# Designing an antibody Fv against NADH-quinone reductase subunit F

The target is Na(+)-translocating NADH-quinone reductase subunit F from Mesonia, possibly a single domain of it.

Target sequence: MRSLTPRFDHAISQLYKAFHSNQLNPECHSQCAVGNICNNSTAWQYLTDHHGSGKLSYVGLIHQRLGRKFYGFQPIELLEIEQTFLKGCGYKTPLAHYKKKGKNTKDDLFNGLTEVISYLCKLEKIDNIMDCSQIFNYNVNHTPEKELSILEKL

Starting Fv sequence: VH: EVKLVESGGGLVQPGGSLKLSCATSGFTFSEHVMYWVRQNSEKRLEWVAFISYDGELKFYADIVKGRFTISRDNAKNTLYLQMSRLKSEDTAMYYCTRRKSLIDEYGRDAYVLDDWGQGTLVTVSA VL: DIQMTQTTSSLSASLGDRVTISCRASQDIFDELNWYQQKPDGTVKLLIFYADNLHSGVPSRFSGSGSGTDYSLTISNLEQEDIATYFCQQEFGLFYTFGGGTKLEIL

This is the structural model for those sequences.
């Protein structure tokens, strides 16, 4: 597939890696969608006052007004990516209080990623015809073949 | 060719005022955050003030806040620094510089101070 | 405020030498560190951005390294034109800060 922009390719690559290495965690600021896009050690944690916030922090607002981008994304775009991912996983957003509701299964995470792809396509001003199952090499409601294979061999 | 030319420096008594100008050409001035950076006699560099591309957001170092005013005229591609109540510690070479976006090999955005003027000297002495 | 420290204020070396200039940040700046060269005539130029990326037109004998709080600029094969003062600067904070500078002199 021909890449559309460097920021699109970067975001997909980081999310793919995080998804398959079990480093995509909607309950952790540094491992949520934007945390992974920003390499887990970037300034993203300072652009909001808390994880899952619906608004930018003072620092985030200033960077937005100064035109600063992070991996090609404006602070407000990063905020929307994170909110979109959390909603897609099934969280009520904005996160006013951090609570575990069992919304971090692989299916939950994949649903979150599907919504993020839709938003990224909107940012690039293209129709969303992406096959997310192919992009992320995953199928919703997939029986864990590893567990099933082990049981069949017994 | 990018050019930044500072002017308006000079000798002034404590408590006096000066207005610095920075005429720019060779780039789209209105698309850049602009900085005043000064260098004192000990050769230390410190940011003095910076201003957003549309002029709506202005920031000042604590030691000049309330005494200096940064402004820009995007129609004239010119950056200004109005200095008042000048003190001896304000003696420095004042540089105009632009914030420029660069992208590293990993796609990370850097915001550097690229292209500096020659500076204009401000001397505050009795 | 993020403080940037260059403990060596002056460094002497011979032509052809390899020199290293150090810079330390008061906190993690996540590789958001730049190096500037100021020639004796006052001209300031960017050398390195994002810790180790060589700016366009800068000779390959310049290189940057480091992470976290500790960063270095290395000049290989020192040439006469490298006589200058070198400053580090962090861009992680909202407000940029500079190191105190390291003046390089040729013996």
């Amino acid at each position: 597939m021909r890449s559309l922009t460097p920021r699109f390719d970067h975001a997909i690559s980081q999310l793919y890696k995080a998804f398959h290495s079990n480093q995509l965690n909607p309950e952790c600021h540094s491992q949520c969608a934007v945390g992974n896009i920003c390499n887990n050690s970037t300034a993203w944690q300072y652009l909001t006052d808390h994880h899952g916030s619906g608004k930018l922090s003072y620092v985030g607002l200033i960077h937005q007004r100064l035109g600063r981008k992070f991996y090609g994304f404006q602070p407000i775009e990063l905020l929307e990516i994170e909110q979109t991912f959390l909603k897609g996983c099934g969280y009520k957003t904005p996160l006013a209080h951090y609570k575990k509701k069992g919304k971090n299964t692989k299916d939950d995470l994949f649903n979150g990623l599907t919504e993020v792809i839709s938003y990224l396509c909107k940012l690039e001003k293209i129709d969303n015809i992406m096959d997310c199952s192919q992009i992320f090499n995953y199928n919703v409601n997939h029986t864990p073949e590893k567990e099933l294979s082990i049981l069949e061999k017994l | 060719e990018v050019k930044l030319v500072e002017s308006g420096g000079g000798l002034v008594q404590p408590g006096g005022s000066l207005k610095l100008s920075c005429a720019t050409s060779g780039f789209t001035f209105s698309e850049h955050v602009m900085y005043w950076v000064r260098q004192n006699s000990e050769k230390r560099l410190e940011w003095v003030a910076f201003i957003s591309y549309d002029g709506e957001l202005k920031f000042y170092a604590d030691i000049v806040k309330g005494r200096f005013t940064i402004s820009r005229d995007n129609a004239k591609n010119t950056l200004y620094l109005q200095m008042s109540r000048l003190k001896s510690e304000d003696t420095a070479m004042y540089y105009c510089t632009r914030r420029k976006s660069l992208i590293d090999e990993y796609g990370r955005d850097a915001y550097v101070l690229d292209d500096w003027g020659q500076g204009t000297l401000v001397t505050v002495s009795a | 405020d993020i403080q940037m420290t260059q403990t060596t204020s002056s460094l002497s070396a011979s032509l052809g030498d390899r020199v290293t200039i150090s810079c330390r940040a008061s906190q993690d700046i996540f590789d958001e560190l730049n190096w500037y060269q100021q020639k004796p005539d006052g001209t300031v130029k960017l050398l390195i951005f994002y810790a180790d990326n060589l700016h366009s037109g800068v000779p390959s004998r310049f290189s940057g390294s480091g992470s976290g709080t500790d960063y270095s600029l290395t000049i290989s094969n020192l040439e006469q034109e490298d006589i200058a003062t070198y400053f580090c600067q962090q861009e992680f904070g909202l407000f940029y800060t500079f190191g105190g500078g390291t003046k390089l002199e040729i013996l």

The prefixes H: and L: mark the antibody's heavy and light chains, and residues without a prefix belong to the target. Numbering runs sequentially along each chain. Every structure and outcome here is computed, and none is measured.

The starting Fv covers two helical patches and the loop residues beside them. On one patch, Ile62, Arg65 and Leu66 meet mainly CDR-H2. On the other, Ala43 and Tyr46 meet L:Phe92 of CDR-L3. CDR-H3 lies along the loop from Arg68 to Gly72 and hydrogen-bonds to its backbone, while L:Glu32 and L:Glu91 form salt bridges with Arg68. Each variant is built on the running best and compared with it.

## H:Y106H

The H:Y106H substitution is predicted to enhance affinity for the target. H:Tyr106, in CDR-H3, only grazes Tyr71, and the smaller, more polar histidine grazes both Tyr71 and His10. Such faint contacts do not explain the gain. This variant becomes the running best.

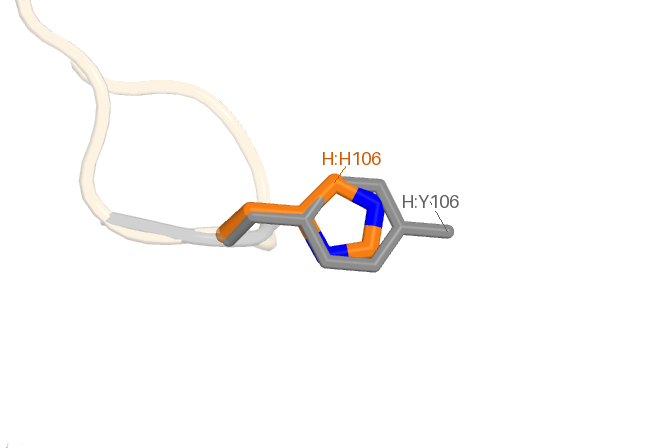
H:Y106H has no target residue near enough to draw; close-ups show the old side chain in gray, the new one in orange and any target residues in blue. These views use one predicted model apiece and draw its polar contacts as dashes; some don't hold up in repeat predictions, and the text doesn't count them.

## L:F30Y

The L:F30Y variant's engagement with the target likely remains steady. In the running best, L:Phe30 of CDR-L1 rests against Thr42, and tyrosine does the same. The added hydroxyl finds no evident partner, so phenylalanine stays.

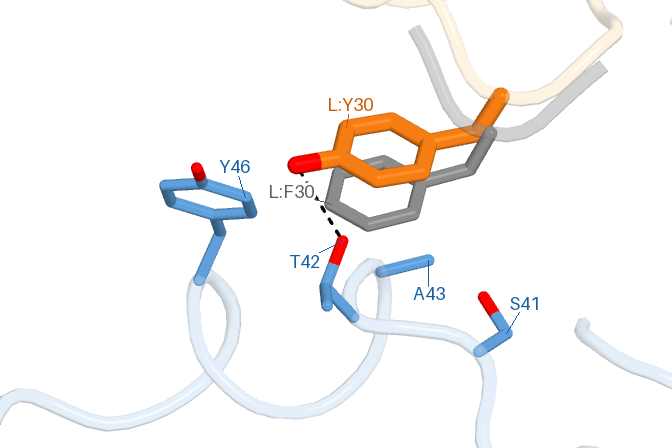
L:F30Y is shown with Ser41, Thr42, Ala43 and Tyr46.

## H:Y53L + H:Y111I

In the H:Y53L + H:Y111I variant, predicted recognition of the target is poorer than in the running best. H:Tyr53 of CDR-H2 only brushes Arg65, and leucine makes no lasting contact. H:Tyr111 of CDR-H3 both packs against Arg68 and hydrogen-bonds to the Lys69 backbone. Isoleucine keeps the packing but has no hydroxyl to make the bond.

The backbone of L:Glu91 also loses its hydrogen bond to Arg68, although H:Val33 gains contact with Leu66. The lost bonds are a plausible cause, but the two changes cannot be judged separately. Neither is kept.

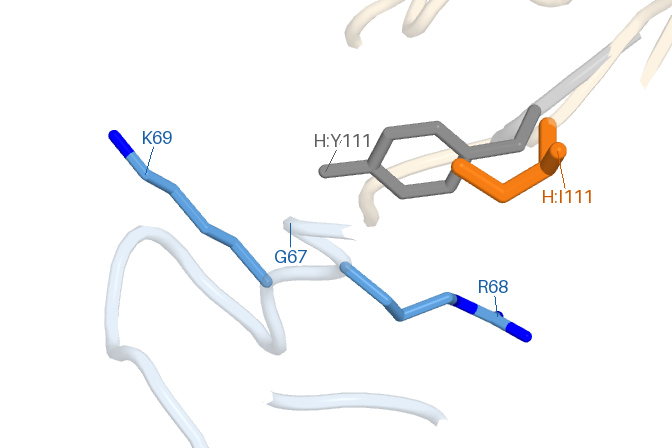
H:Y111I is shown with Gly67, Arg68 and Lys69.

## H:Y53S + H:L57F

The H:Y53S + H:L57F substitutions are predicted to reduce affinity for the target. Serine gives up the light touch of H:Tyr53 on Arg65. Nearby in CDR-H2, H:Leu57 lies against Arg65, and the larger phenylalanine reaches Ile62 as well. The ring may fit this helix poorly, or H:Tyr53 may matter more than its faint contact suggests. The running best is unchanged.

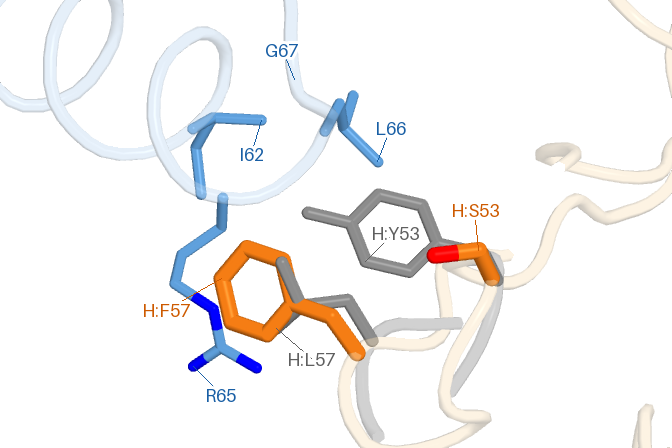
H:L57F and H:Y53S are shown with Ile62, Arg65, Leu66 and Gly67.

## L:F30P + L:F92L

The L:F30P + L:F92L variant's engagement with the target likely fades. Proline at L:30 retains only a trace of the Thr42 contact and may constrain the CDR-L1 backbone. L:Phe92 spans Ala43 and Tyr46, whereas leucine reaches only Ala43. H:Val33 picks up Leu66, but both changed positions cover less of the target, which probably accounts for the decline. Both phenylalanines stay.

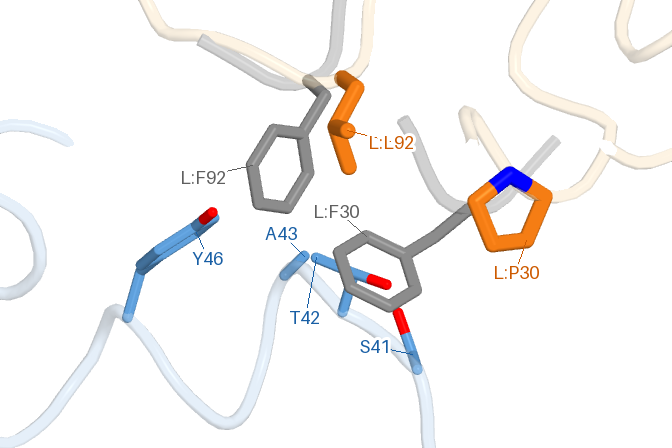
L:F92L and L:F30P are shown with Ser41, Thr42, Ala43 and Tyr46.

## H:F50W + H:R108V

In the H:F50W + H:R108V variant, predicted recognition is far poorer than in the running best. Beforehand, H:Phe50 of CDR-H2 packs against Leu66, and H:Arg108 of CDR-H3 against Tyr71. Afterwards, the Fv cannot be placed reliably on the target, so there are no new contacts to interpret. Tryptophan may be too bulky or valine too short, but these are conjectures. The pair is discarded.

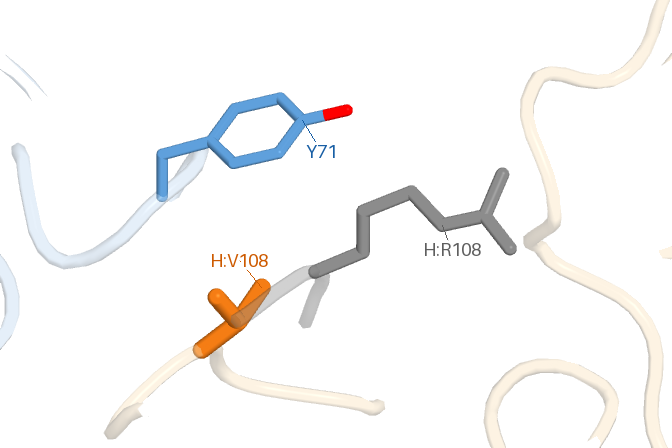
H:R108V is shown with Tyr71.

## H:R99E + H:H106Y

The H:R99E + H:H106Y substitutions lower the predicted affinity. H:Arg99 of CDR-H3 lies against Leu66 and hydrogen-bonds to its backbone. Glutamate instead forms a salt bridge with Arg68. H:Tyr35 also gains a hydrogen bond to Arg68, and H:Val33 meets Leu66. Meanwhile, Arg68 loses both light-chain salt bridges and its bond to the L:Glu91 backbone.

The new charge pair thus appears to displace existing interactions. The return to tyrosine at H:106 leaves the faint His10 and Tyr71 contacts as they were, but it undoes an earlier gain and may share the blame. Neither change is carried forward.

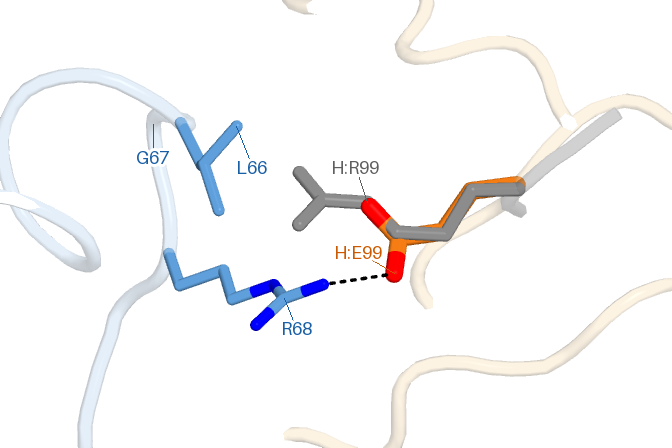
H:R99E is shown with Leu66, Gly67 and Arg68.

## H:D109L + L:F30R

The H:D109L + L:F30R variant's engagement with the target likely fades sharply. H:Asp109 of CDR-H3 packs against Lys69 and hydrogen-bonds to the backbone of Tyr71 and Gly72, bonds that a leucine side chain cannot make. The modelled Fv adopts a different pose, in which H:Leu109 touches Ile135 and bonds through its backbone to Gln134. Arginine at L:30 loses Thr42 and finds no stable partner.

The aspartate may help fix the original pose, though the arginine could also contribute to the shift. Both changes are dropped.

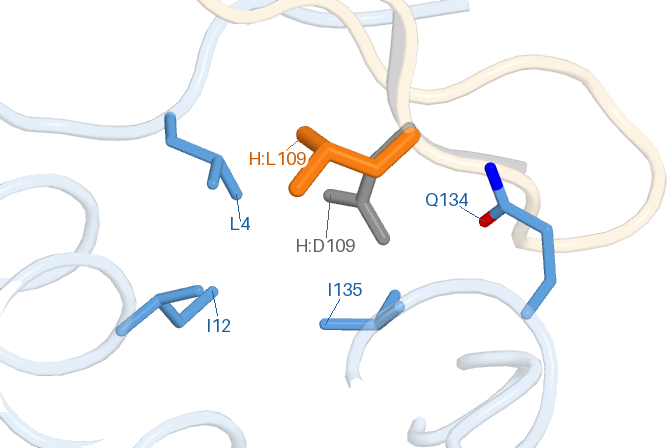
H:D109L is shown with Leu4, Ile12, Gln134 and Ile135, the old binder being superimposed on the new pose.

## L:F30L

In the L:F30L variant, predicted recognition is about equal to that of the running best. Leucine packs against Ala43 where phenylalanine meets Thr42. Together with L:F30Y, this suggests that the position accepts several sizeable hydrophobic side chains and needs no aromatic ring. The running best keeps L:Phe30.

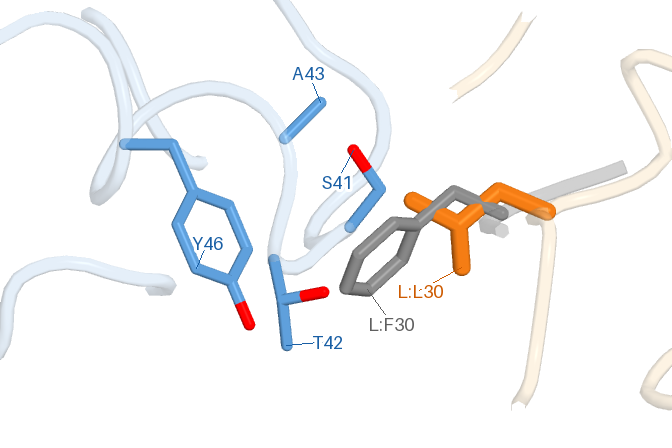
L:F30L is shown with Ser41, Thr42, Ala43 and Tyr46.

## H:R99S + H:Y111F

The H:R99S + H:Y111F substitutions are predicted to reduce affinity greatly. The short serine loses the arginine's packing and hydrogen bond at Leu66 and merely skims Arg68. Phenylalanine at H:111 packs against Arg68 and Phe70 but lacks the hydroxyl that bonds to the Lys69 backbone.

As in the H:R99E variant, H:Val33 gains Leu66 while Arg68 loses its light-chain salt bridges and its bond to the L:Glu91 backbone. This recurrence suggests that H:Arg99 helps organize the region around Arg68. Neither change is retained.

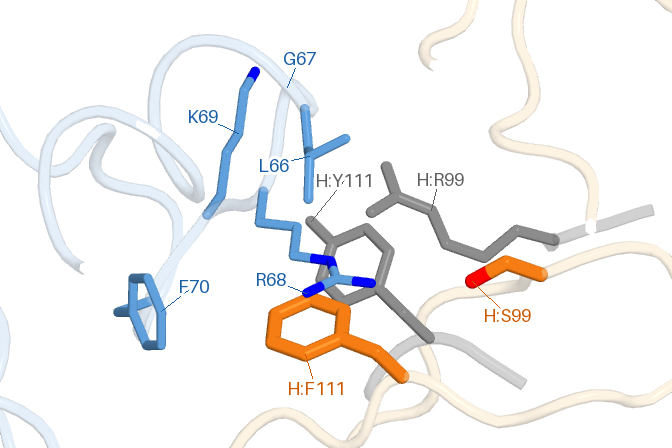
H:Y111F and H:R99S are shown with Leu66, Gly67, Arg68, Lys69 and Phe70.

## H:L57Y + H:R108H

The H:L57Y + H:R108H variant's engagement with the target likely weakens. Tyrosine at H:57 adds Ile62 to the Arg65 contact, histidine at H:108 preserves the packing against Tyr71, and H:Val33 gains Leu66. These contacts offer no clear reason for the decline. Both variants with a ring at H:57 fare worse, which hints that leucine fits better, although each carries a second change. The running best stands.

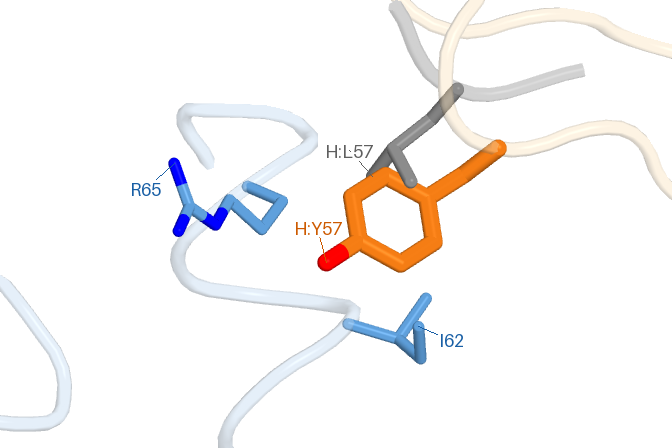
H:L57Y is shown with Ile62 and Arg65.

## L:E32W + L:E91T

In the L:E32W + L:E91T variant, predicted recognition is improved over the running best. Both glutamates give up their salt bridges with Arg68. Tryptophan at L:32, in CDR-L1, packs against Ala43, Phe70 and Tyr71. Threonine at L:91, in CDR-L3, preserves the backbone hydrogen bond to Arg68. Elsewhere, H:Tyr53 gains a hydrogen bond to the Leu66 backbone, while H:Phe50 loses Leu66 and H:Asp109 loses its bond to Tyr71.

Burying a broad indole ring against nonpolar surface plausibly outweighs the charge pairs, which must pay to shed water. The salt bridges are therefore dispensable in this setting, and their loss alone may not explain the H:99 results. Both changes enter the running best.

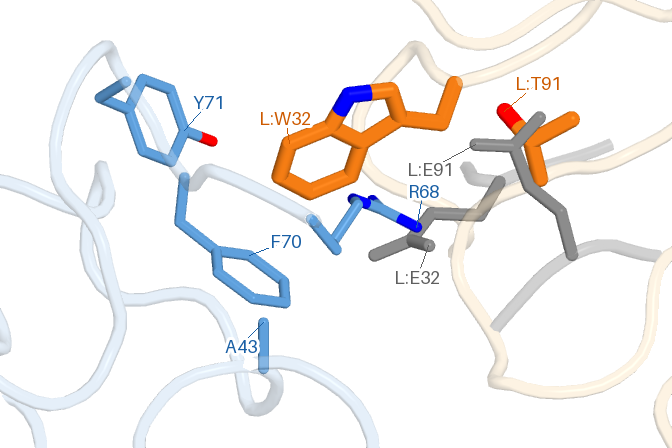
L:E32W and L:E91T are shown with Ala43, Arg68, Phe70 and Tyr71.

## H:D54W + L:L94S

The H:D54W + L:L94S substitutions cause a large drop in predicted affinity. In the running best, H:Asp54 of CDR-H2 forms a salt bridge with Arg65, and tryptophan offers no persistent contact in its place. L:Leu94 of CDR-L3 covers Ile62 and His63, whereas serine keeps only Ile62. H:Tyr53 also stops packing against Leu66.

H:Phe50 regains Leu66 and L:Phe30 meets Ala43 and Tyr46, but these gains apparently cannot offset a weaker hold on both Arg65 and His63. The pair is set aside.

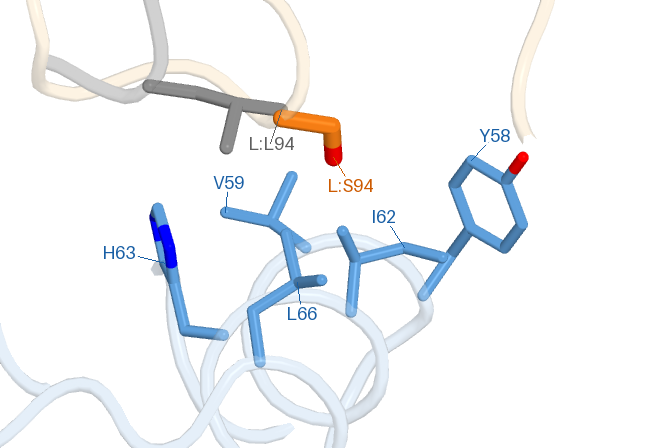
L:L94S is shown with Tyr58, Val59, Ile62, His63 and Leu66.

## H:R108F + L:Y50G

The H:R108F + L:Y50G variant's engagement with the target likely intensifies. In the running best, H:Arg108 no longer holds a consistent contact. Phenylalanine there packs against Pro6, Arg7, His10 and Tyr71, extending the interface to the target's N-terminal helix. Glycine removes the slight contact between L:Tyr50 of CDR-L2 and Tyr71, and H:Asp109 loses its bond to Gly72.

A flat hydrophobic ring suits a surface built from other rings and the aliphatic stem of an arginine. This packing is the likeliest source of the gain, although glycine may help by making room. Both changes are kept.

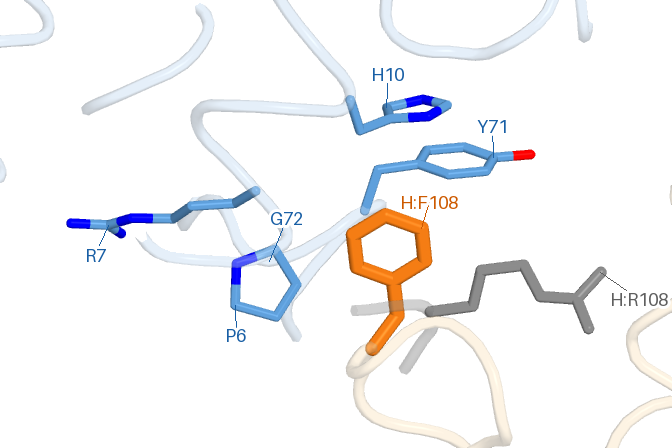
H:R108F is shown with Pro6, Arg7, His10, Tyr71 and Gly72.

## The resulting design

The best design overall carries H:Y106H + H:R108F + L:E32W + L:Y50G + L:E91T. It is predicted to bind far better than the starting Fv, and its interface is modelled with confidence.

Final Fv sequence: VH: EVKLVESGGGLVQPGGSLKLSCATSGFTFSEHVMYWVRQNSEKRLEWVAFISYDGELKFYADIVKGRFTISRDNAKNTLYLQMSRLKSEDTAMYYCTRRKSLIDEHGFDAYVLDDWGQGTLVTVSA VL: DIQMTQTTSSLSASLGDRVTISCRASQDIFDWLNWYQQKPDGTVKLLIFGADNLHSGVPSRFSGSGSGTDYSLTISNLEQEDIATYFCQQTFGLFYTFGGGTKLEIL

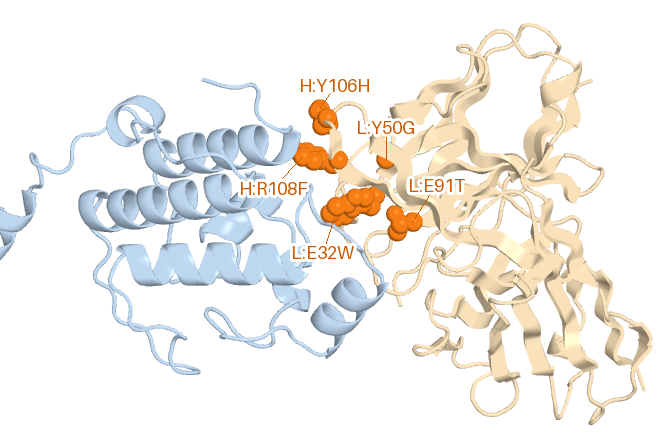
The final complex is shown with the target in pale blue, the Fv in pale orange and the side chains that differ from the start as orange spheres.

## What the target asks of a binder

The predictions favor aromatic packing around Tyr71, with tryptophan at L:32 reaching Ala43 and Phe70, and phenylalanine at H:108 reaching Pro6, Arg7 and His10. These are favored in company with L:Thr91 and L:Gly50, respectively, since neither was tested alone. Histidine is preferred to tyrosine at H:106, for no evident structural reason.

They also favor keeping the hydrogen bonds from H:Arg99 to the Leu66 backbone, from H:Tyr111 to the Lys69 backbone, and from the L:91 backbone to Arg68. Salt bridges to Arg68 appear optional. H:Asp109 is worth retaining beside Lys69, even though its early hydrogen bonds do not persist.

Along the helices, the favored design keeps L:Phe92 on Ala43 and Tyr46, L:Leu94 on Ile62 and His63, H:Phe59 on Ile62, and H:Leu57 and H:Asp54 near Arg65. L:30 tolerates phenylalanine, tyrosine or leucine.

Drawing on paired changes, the predictions caution against rings at H:57, tryptophan at H:50 or H:54, proline or arginine at L:30, smaller side chains at L:92 or L:94, and replacing H:Tyr53, H:Arg99, H:Asp109 or H:Tyr111.